The target is a protein from Pseudomonadota that contains a carboxymuconolactone decarboxylase-like domain. Its site is mostly helical, with glutamates set among aromatic and aliphatic side chains, and takes in part of the N-terminal region.

Target sequence: MEDLDHYEAIPEFNRLRNEVLWGDVWKQTELSLRDRSLVTCAILGALGKTSELEYHMGLGIENGLTPDELRGLVVQLAIYSGWPNGVAAAKAGLAIFKADSQKSE

The binder is a nanobody with this starting sequence: QVQLVETGGGLVQPGGSLRLSCAASGFNIAVSWMGWARQVPGKGLEWVSRITMSGSTEYQDSVKGRFTISRDNAKSTVYLQMNSLKPEDTAVYYCAKEGYDSPLGIDLWGQGTQVTVSS

Modelled complex:
């Protein structure tokens, strides 16, 4: 038997991820996918979850956020959740911001 | 049409090397987390490697130091360089567009390419 990952090791956690997180909450329409991504990014940034934030910034672009909106998020995080969180958020989005700057120039 | 197409598999002797390629179309790999998984004969699907949007990489313990994932965003292509191959690496290798925090949270994967490591 190969090593179990954290979802395989905790079947109910995996079930909730599939059925509730992705299968239900992310499909709810009170927030658009774009707005839900922005809120998710803000929460992750404020909690210092930088790896998760990088992933969700990318998903946010796919869901309709723009690089400028993500720049605004970084500034908002720096002011309301602390400068170090803003720095971490800036780094999490850096690939997006670099590609956007090259296109705009 | 969203698609991933793996190439570069084949038969190789133990200790040998192969480079797998994954051509992506219909979505932007530059904002995606990409990875490789493999179906080992007689076992389930297992995660192999990941590369994040920023270029950070992660590897299953059994391949760490031997395999290298990379990406070329301009060519919309992901690579897996496999060195020091062992018979245990024999599998069908799949390129994947990954969801965070799940070896099975794959949004999309290709048709697979067979790698056989045998004397």
């Amino acid at each position: 038997m190969e090593d179990l990952d954290h979802y395989e090791a905790i079947p109910e956690f995996n079930r909730l991820r599939n059925e509730v997180l992705w299968g239900d909450v992310w499909k709810q329409t009170e927030l658009s996918l774009r707005d839900r991504s922005l809120v998710t990014c803000a929460i992750l940034g404020a909690l210092g979850k930088t790896s998760e934030l990088e992933y969700h910034m990318g998903l946010g672009i796919e869901n309709g956020l723009t690089p400028d909106e993500l720049r605004g998020l970084v500034v908002q995080l720096a002011i309301y959740s602390g400068w170090p969180n803003g720095v971490a958020a800036a780094k999490a989005g850096l690939a997006i911001f670099k590609a956007d700057s090259q296109k705009s120039e | 049409q969203v698609q991933l197409v793996e190439t570069g598999g084949g038969l190789v002797q133990p200790g040998g090397s192969l480079r797998l390629s994954c051509a992506a179309s219909g979505f932007n790999i530059a904002v995606s987390w990409m990875g490789w998984a493999r179906q080992v004969p007689g076992k389930g699907l297992e995660w192999v490697s990941r590369i994040t949007m920023s270029g950070s990489t992660e590897y299953q313990d059994s391949v760490k130091g031997r395999f290298t994932i990379s990406r070329d965003n301009a060519k919309s292509t992901v690579y897996l360089q496999m060195n020091s191959l062992k018979p245990e690496d024999t599998a069908v290798y799949y390129c994947a567009k990954e969801g965070y925090d799940s070896p099975l949270g794959i949004d999309l994967w290709g048709q697979g390419t067979q790698v056989t490591v045998s004397s």

Residues are numbered sequentially along each chain, not by an antibody convention. All structures and outcomes here are predictions from a model, and none has been tested by experiment.

At the start, the binder's CDR1 and CDR2 loops lie against the target's helical stretch from Ser51 to Glu62, while CDR3 spans from that stretch to Asp5, His6, Tyr7 and Arg17. Each trial makes a substitution in the incumbent, the best design so far, and is judged against it.

Histidine in place of Thr52, in CDR2, gives a poorer predicted binder. The threonine makes a hydrogen bond to the target's Glu54, whereas the variant cannot be placed on the target with confidence. An imidazole can also donate a hydrogen bond, but it may be too bulky to do so where the small hydroxyl sits.

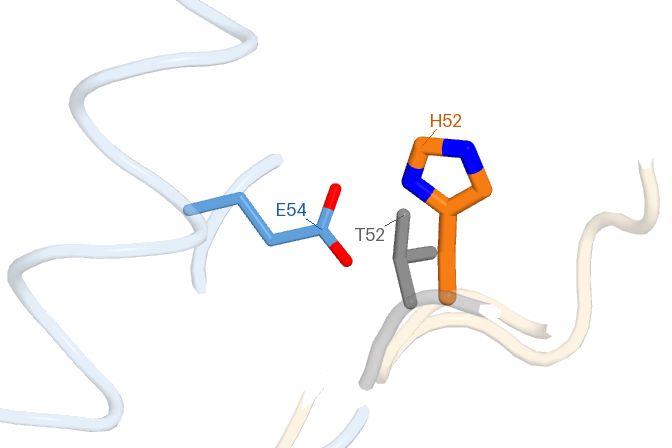
Histidine in place of Thr52 beside the target's Glu54, with the old side chain gray, the new one orange and the target blue. In every panel, a dashed line is a polar contact in that particular model; the text counts only contacts that most of the models share.

With aspartate in place of Lys97, at the base of CDR3, the design is less likely to bind, by the model. The lysine forms a salt bridge with the target's Glu62. No reliable complex emerges for the variant, plausibly because reversing the charge turns attraction into repulsion.

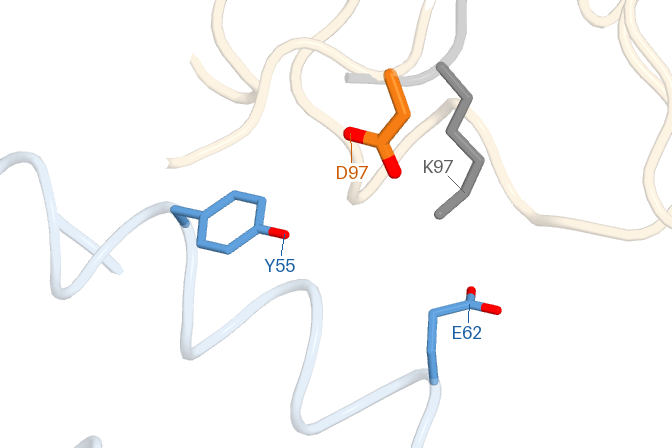
Aspartate in place of Lys97, with the target's Tyr55 and Glu62.

Asparagine in place of Asp107, in CDR3, is superior by the score, and this variant becomes the incumbent. The aspartate only grazes the target's Tyr55, and the asparagine has no lasting contact, but the binder's Asp101 gains a salt bridge to the target's Arg17. The benefit therefore seems indirect: removing a negative charge may settle the loop or ease the approach to an acidic surface.

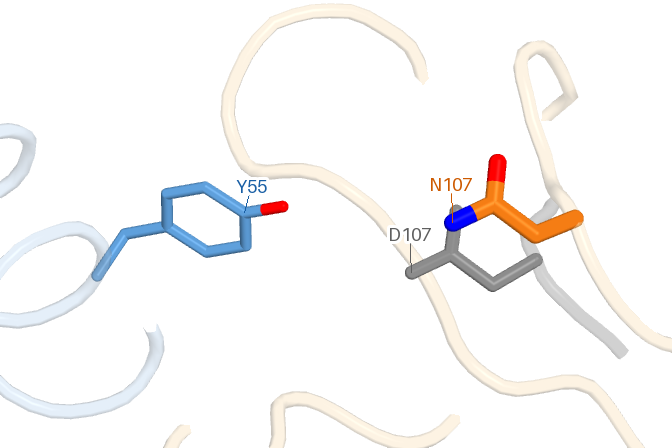
Asparagine in place of Asp107, with the target's Tyr55.

Asparagine in place of Gly105, also in CDR3, is about level by the score and is not kept. Either residue merely brushes the target's Arg17. The binder's Tyr100 gains packing against the target's Ser51 and a hydrogen bond to Glu52, and its Pro103 settles against the target's Asp5, yet these additions bring no clear advantage.

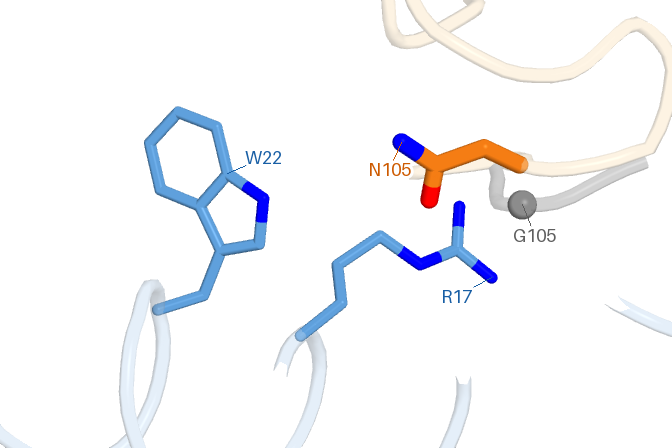
Asparagine in place of Gly105, with the target's Arg17 and Trp22.

Alanine in place of Trp33, in CDR1, makes a far poorer predicted binder. In the incumbent, the tryptophan rests against the target's Ser51, Glu54 and Tyr55 and hydrogen-bonds to Glu54. A methyl group can neither cover that surface nor donate the bond, which may be why the variant finds no convincing position.

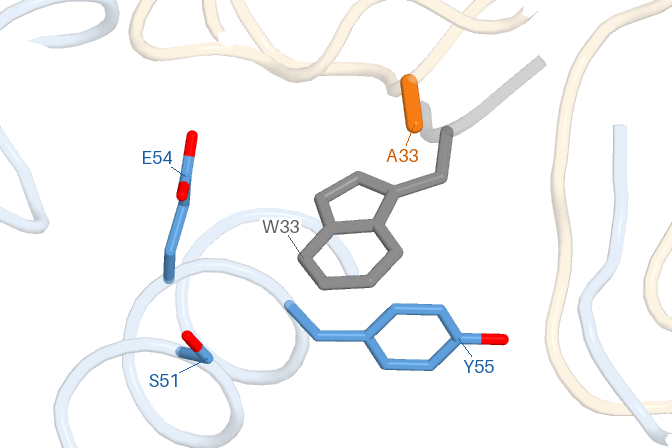
Alanine in place of Trp33, with the target's Ser51, Glu54 and Tyr55.

By the model, the design with asparagine in place of Trp33 is much less likely to bind. Its placement is uncertain. An amide can donate a hydrogen bond as the indole does, but it probably lacks the reach and breadth to serve this patch.

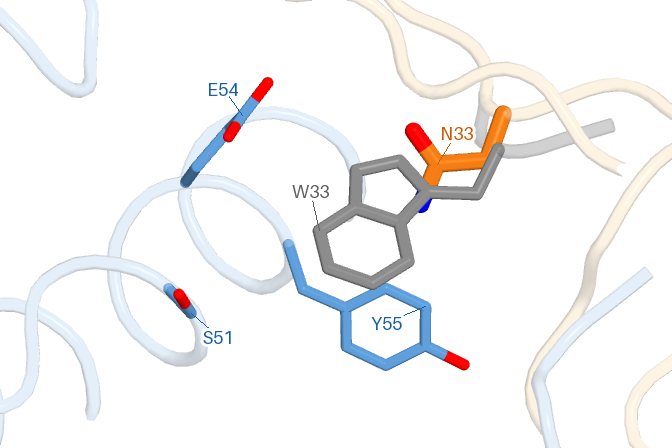
Asparagine in place of Trp33, near the target's Ser51, Glu54 and Tyr55.

Serine in place of Trp33 is far inferior by the score. Again no dependable complex forms, and a small hydroxyl presumably leaves the space beside the target's Tyr55 unfilled.

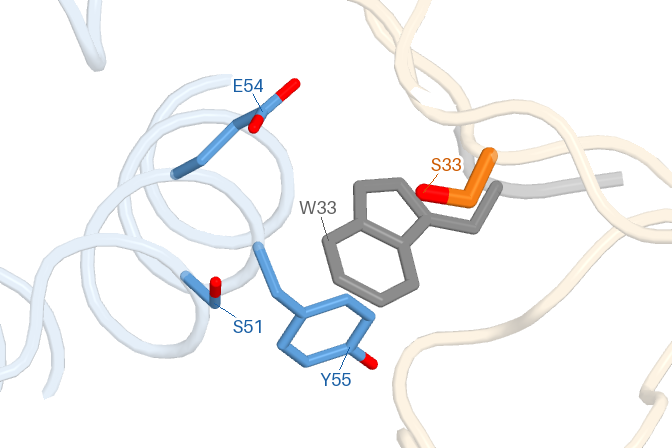
Serine in place of Trp33, shown with the target's Ser51, Glu54 and Tyr55.

Leucine in place of Trp33 yields a much poorer predicted binder. It too has no settled position, so hydrophobic character alone appears insufficient. Together, the replacements suggest that this patch favors a large, flat ring that also carries a hydrogen-bond donor.

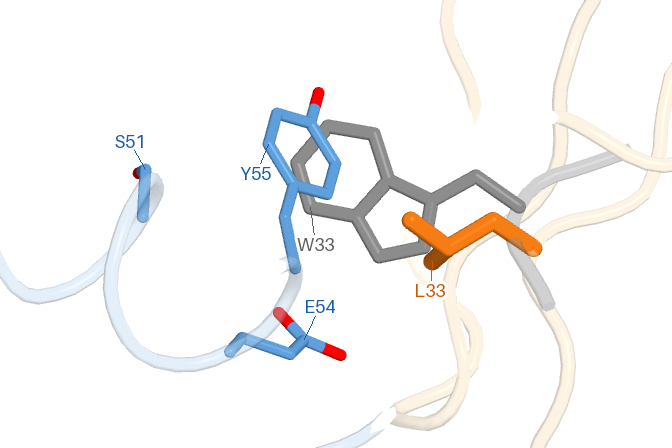
Leucine in place of Trp33, alongside the target's Ser51, Glu54 and Tyr55.

Asparagine in place of Ser32, in CDR1, is inferior by the score. The incumbent's serine only skims the target's Glu62, and the asparagine hydrogen-bonds to it. However, the neighboring Trp33 loses its packing against the target's Ser51, so the new bond may come at the expense of the tryptophan's fit.

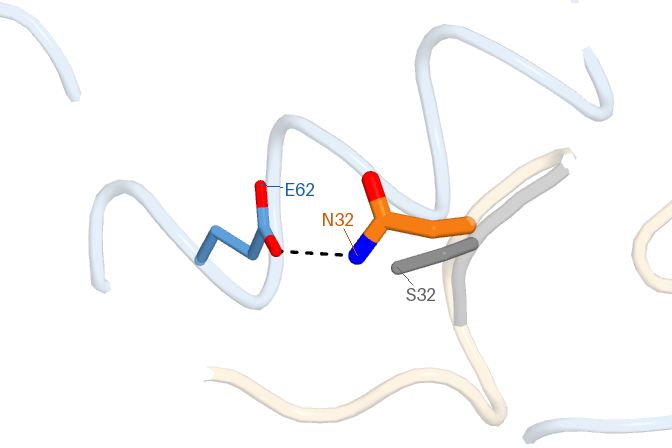
Asparagine in place of Ser32, with the target's Glu62.

With isoleucine in place of Val31, in CDR1, the nanobody is less likely to bind, by the model. Valine nestles against the target's Gly58, Ile61 and Glu62, while isoleucine meets Ile61 and Ile96 as the binder shifts. The binder's Tyr100 gains a hydrogen bond to the target's Glu52, but its Asp101 loses a backbone hydrogen bond to His6 and the salt bridge to Arg17. The extra carbon seems too much for the shallow space over the glycine.

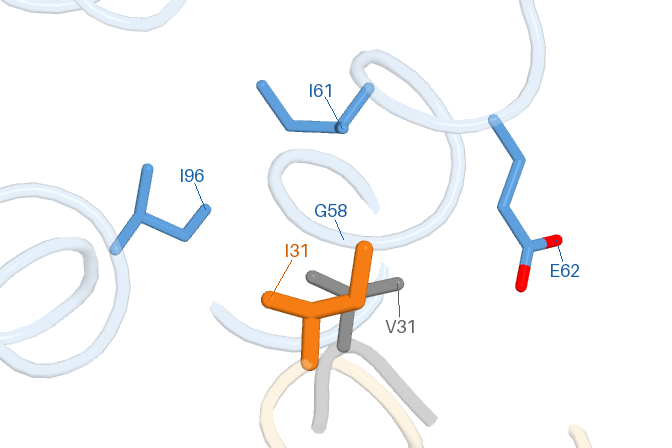
Isoleucine in place of Val31, with the target's Gly58, Ile61, Glu62 and Ile96.

Asparagine in place of Tyr100, in CDR3, produces a poorer predicted binder. The tyrosine lies against the target's Glu52, Tyr55 and His56; the asparagine instead meets Trp22 in a displaced complex. The binder's Asp101 also loses its backbone bond to the target's His6 and both its hydrogen bond and packing with Tyr7. The aromatic ring may thus help hold the loop in register.

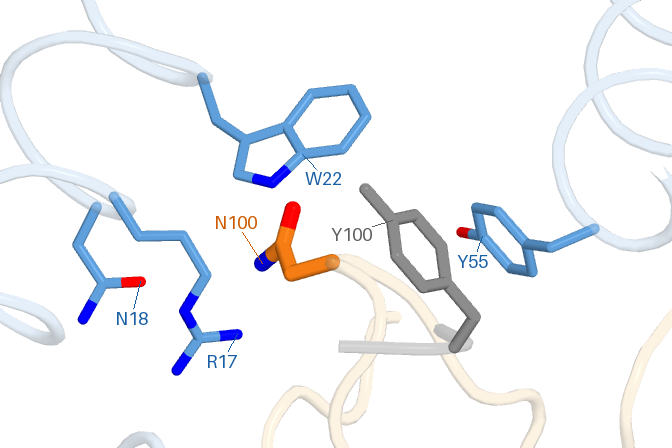
Asparagine in place of Tyr100, with the old binder laid onto the new pose and the target's Arg17, Asn18, Trp22 and Tyr55 drawn.

Arginine in place of Phe27, in CDR1, is inferior by the score. Phenylalanine hardly reaches the target's Glu62, whereas arginine forms a salt bridge with it. The binder moves, however: its Asp101 loses the backbone bond to His6 and the bridge to Arg17, and its Ser102 loses a hydrogen bond to the target's Asp5. The new ion pair apparently does not repay these losses.

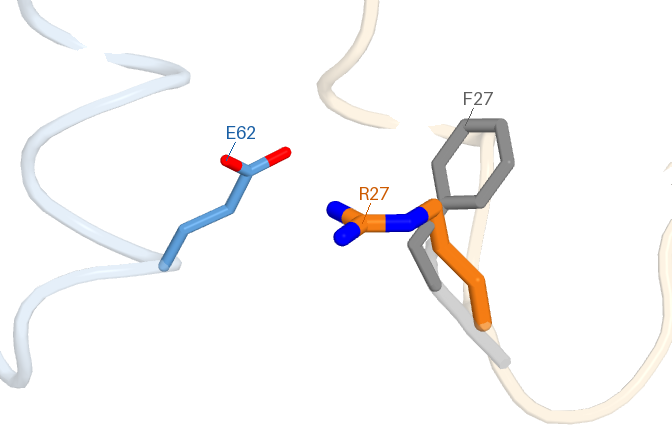
Arginine in place of Phe27, with the target's Glu62.

Arginine in place of Tyr100 leaves the design less likely to bind, by the model. Although it could in principle pair with the target's Glu52, no trustworthy arrangement appears. Like asparagine, it probably fails to reproduce the packing of the rigid ring.

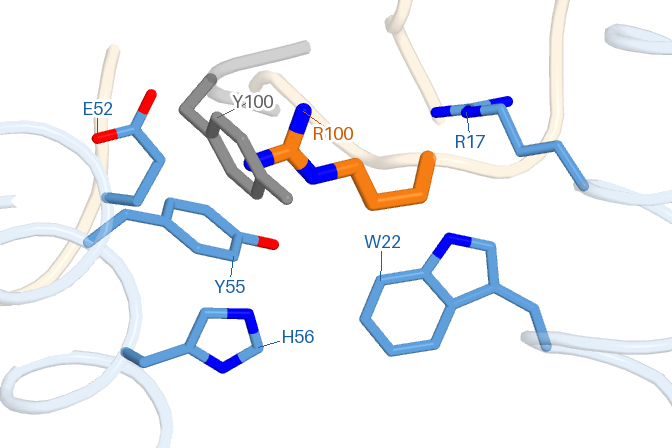
Arginine in place of Tyr100, laid onto the earlier design's pose, with the target's Arg17, Trp22, Glu52, Tyr55 and His56.

Arginine in place of Ser54, in CDR2, gives a far poorer predicted binder. The serine holds the target's Glu54 through backbone and side-chain hydrogen bonds, and the variant cannot be reliably placed. Despite its complementary charge, arginine is probably too large for so close an approach.

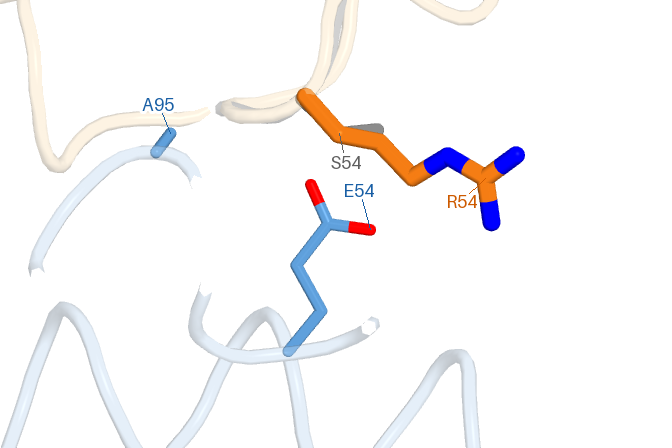
Arginine in place of Ser54, with the target's Glu54 and Ala95.

By the score, isoleucine in place of Lys97 is far inferior. It cannot form the salt bridge to the target's Glu62, and the complex is left undefined. Both replacements of this lysine point to the value of the ion pair, though the contacts do not explain why isoleucine costs more than aspartate did in the earlier design.

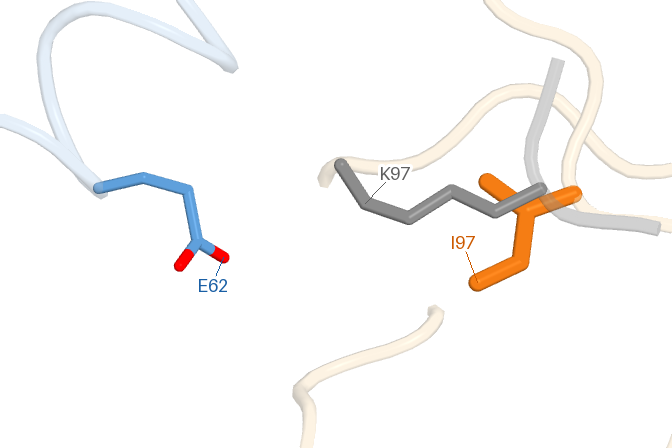
Isoleucine in place of Lys97, with the target's Glu62.

Isoleucine in place of Met53, in CDR2, makes a better predicted binder and is carried forward with Asn107. It keeps the backbone hydrogen bond and packing with the target's Glu54 but gives up Ile96, which the binder's Val31 now touches. The binder's Thr52 also loses its bond to Glu54. The contacts do not readily explain the gain; a less flexible, branched side chain may steady the loop.

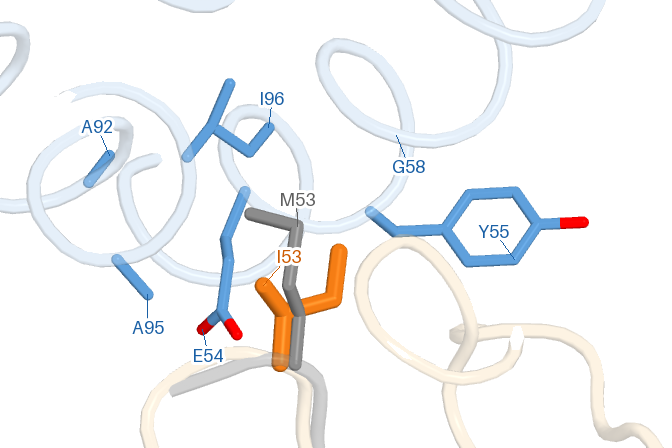
Isoleucine in place of Met53, with the target's Glu54, Tyr55, Gly58, Ala92, Ala95 and Ile96.

With valine in place of Glu98, in CDR3, the design is more likely to bind, by the model, and becomes the incumbent. Both residues make only glancing contact with the target's Tyr55, and the binder's Val31 parts from Ile96. As at position 107, shedding a negative charge near an acidic site may help, although no new contact accounts for the result.

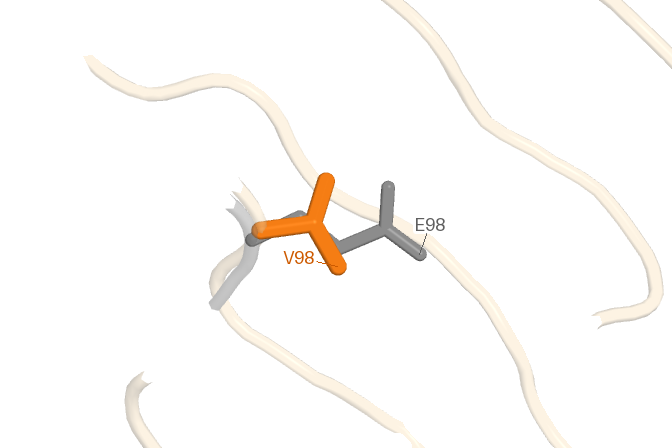
Valine in place of Glu98, with no target residue near enough to be drawn.

The best design overall combines Ile53, Val98 and Asn107. It is a far better predicted binder than the start, and its interface is modelled with moderate confidence.

Final sequence: QVQLVETGGGLVQPGGSLRLSCAASGFNIAVSWMGWARQVPGKGLEWVSRITISGSTEYQDSVKGRFTISRDNAKSTVYLQMNSLKPEDTAVYYCAKVGYDSPLGINLWGQGTQVTVSS

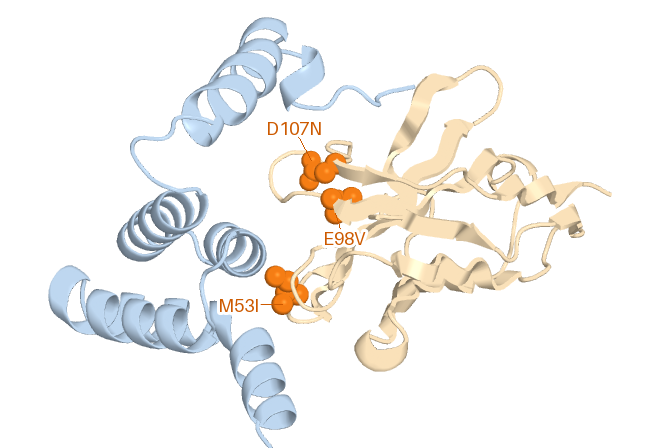
The whole final complex, with the target pale blue, the binder pale orange and the side chains that differ from the start as orange spheres.

The predictions favor a binder that lays Trp33 against the target's Ser51 and Tyr55 and an aromatic Tyr100 against Glu52 and Tyr55. The target's Glu54 is best met by hydrogen bonds from that tryptophan, the Ile53 backbone and a small Ser54, with a compact Thr52 nearby. Its Glu62 calls for the charge of the binder's Lys97 and the hydroxyl of Ser32, while Gly58 and Ile61 suit the modest bulk of Val31. Across the site, the binder's Asp101 and Ser102 together engage the target's Asp5, His6, Tyr7 and Arg17.

At binder positions 98 and 107, where acids have no charged partner on the target, the predictions prefer neutral side chains. They disfavor replacing the interface aromatics, removing the lysine, enlarging the small contact residues, and adding a polar contact that unseats others.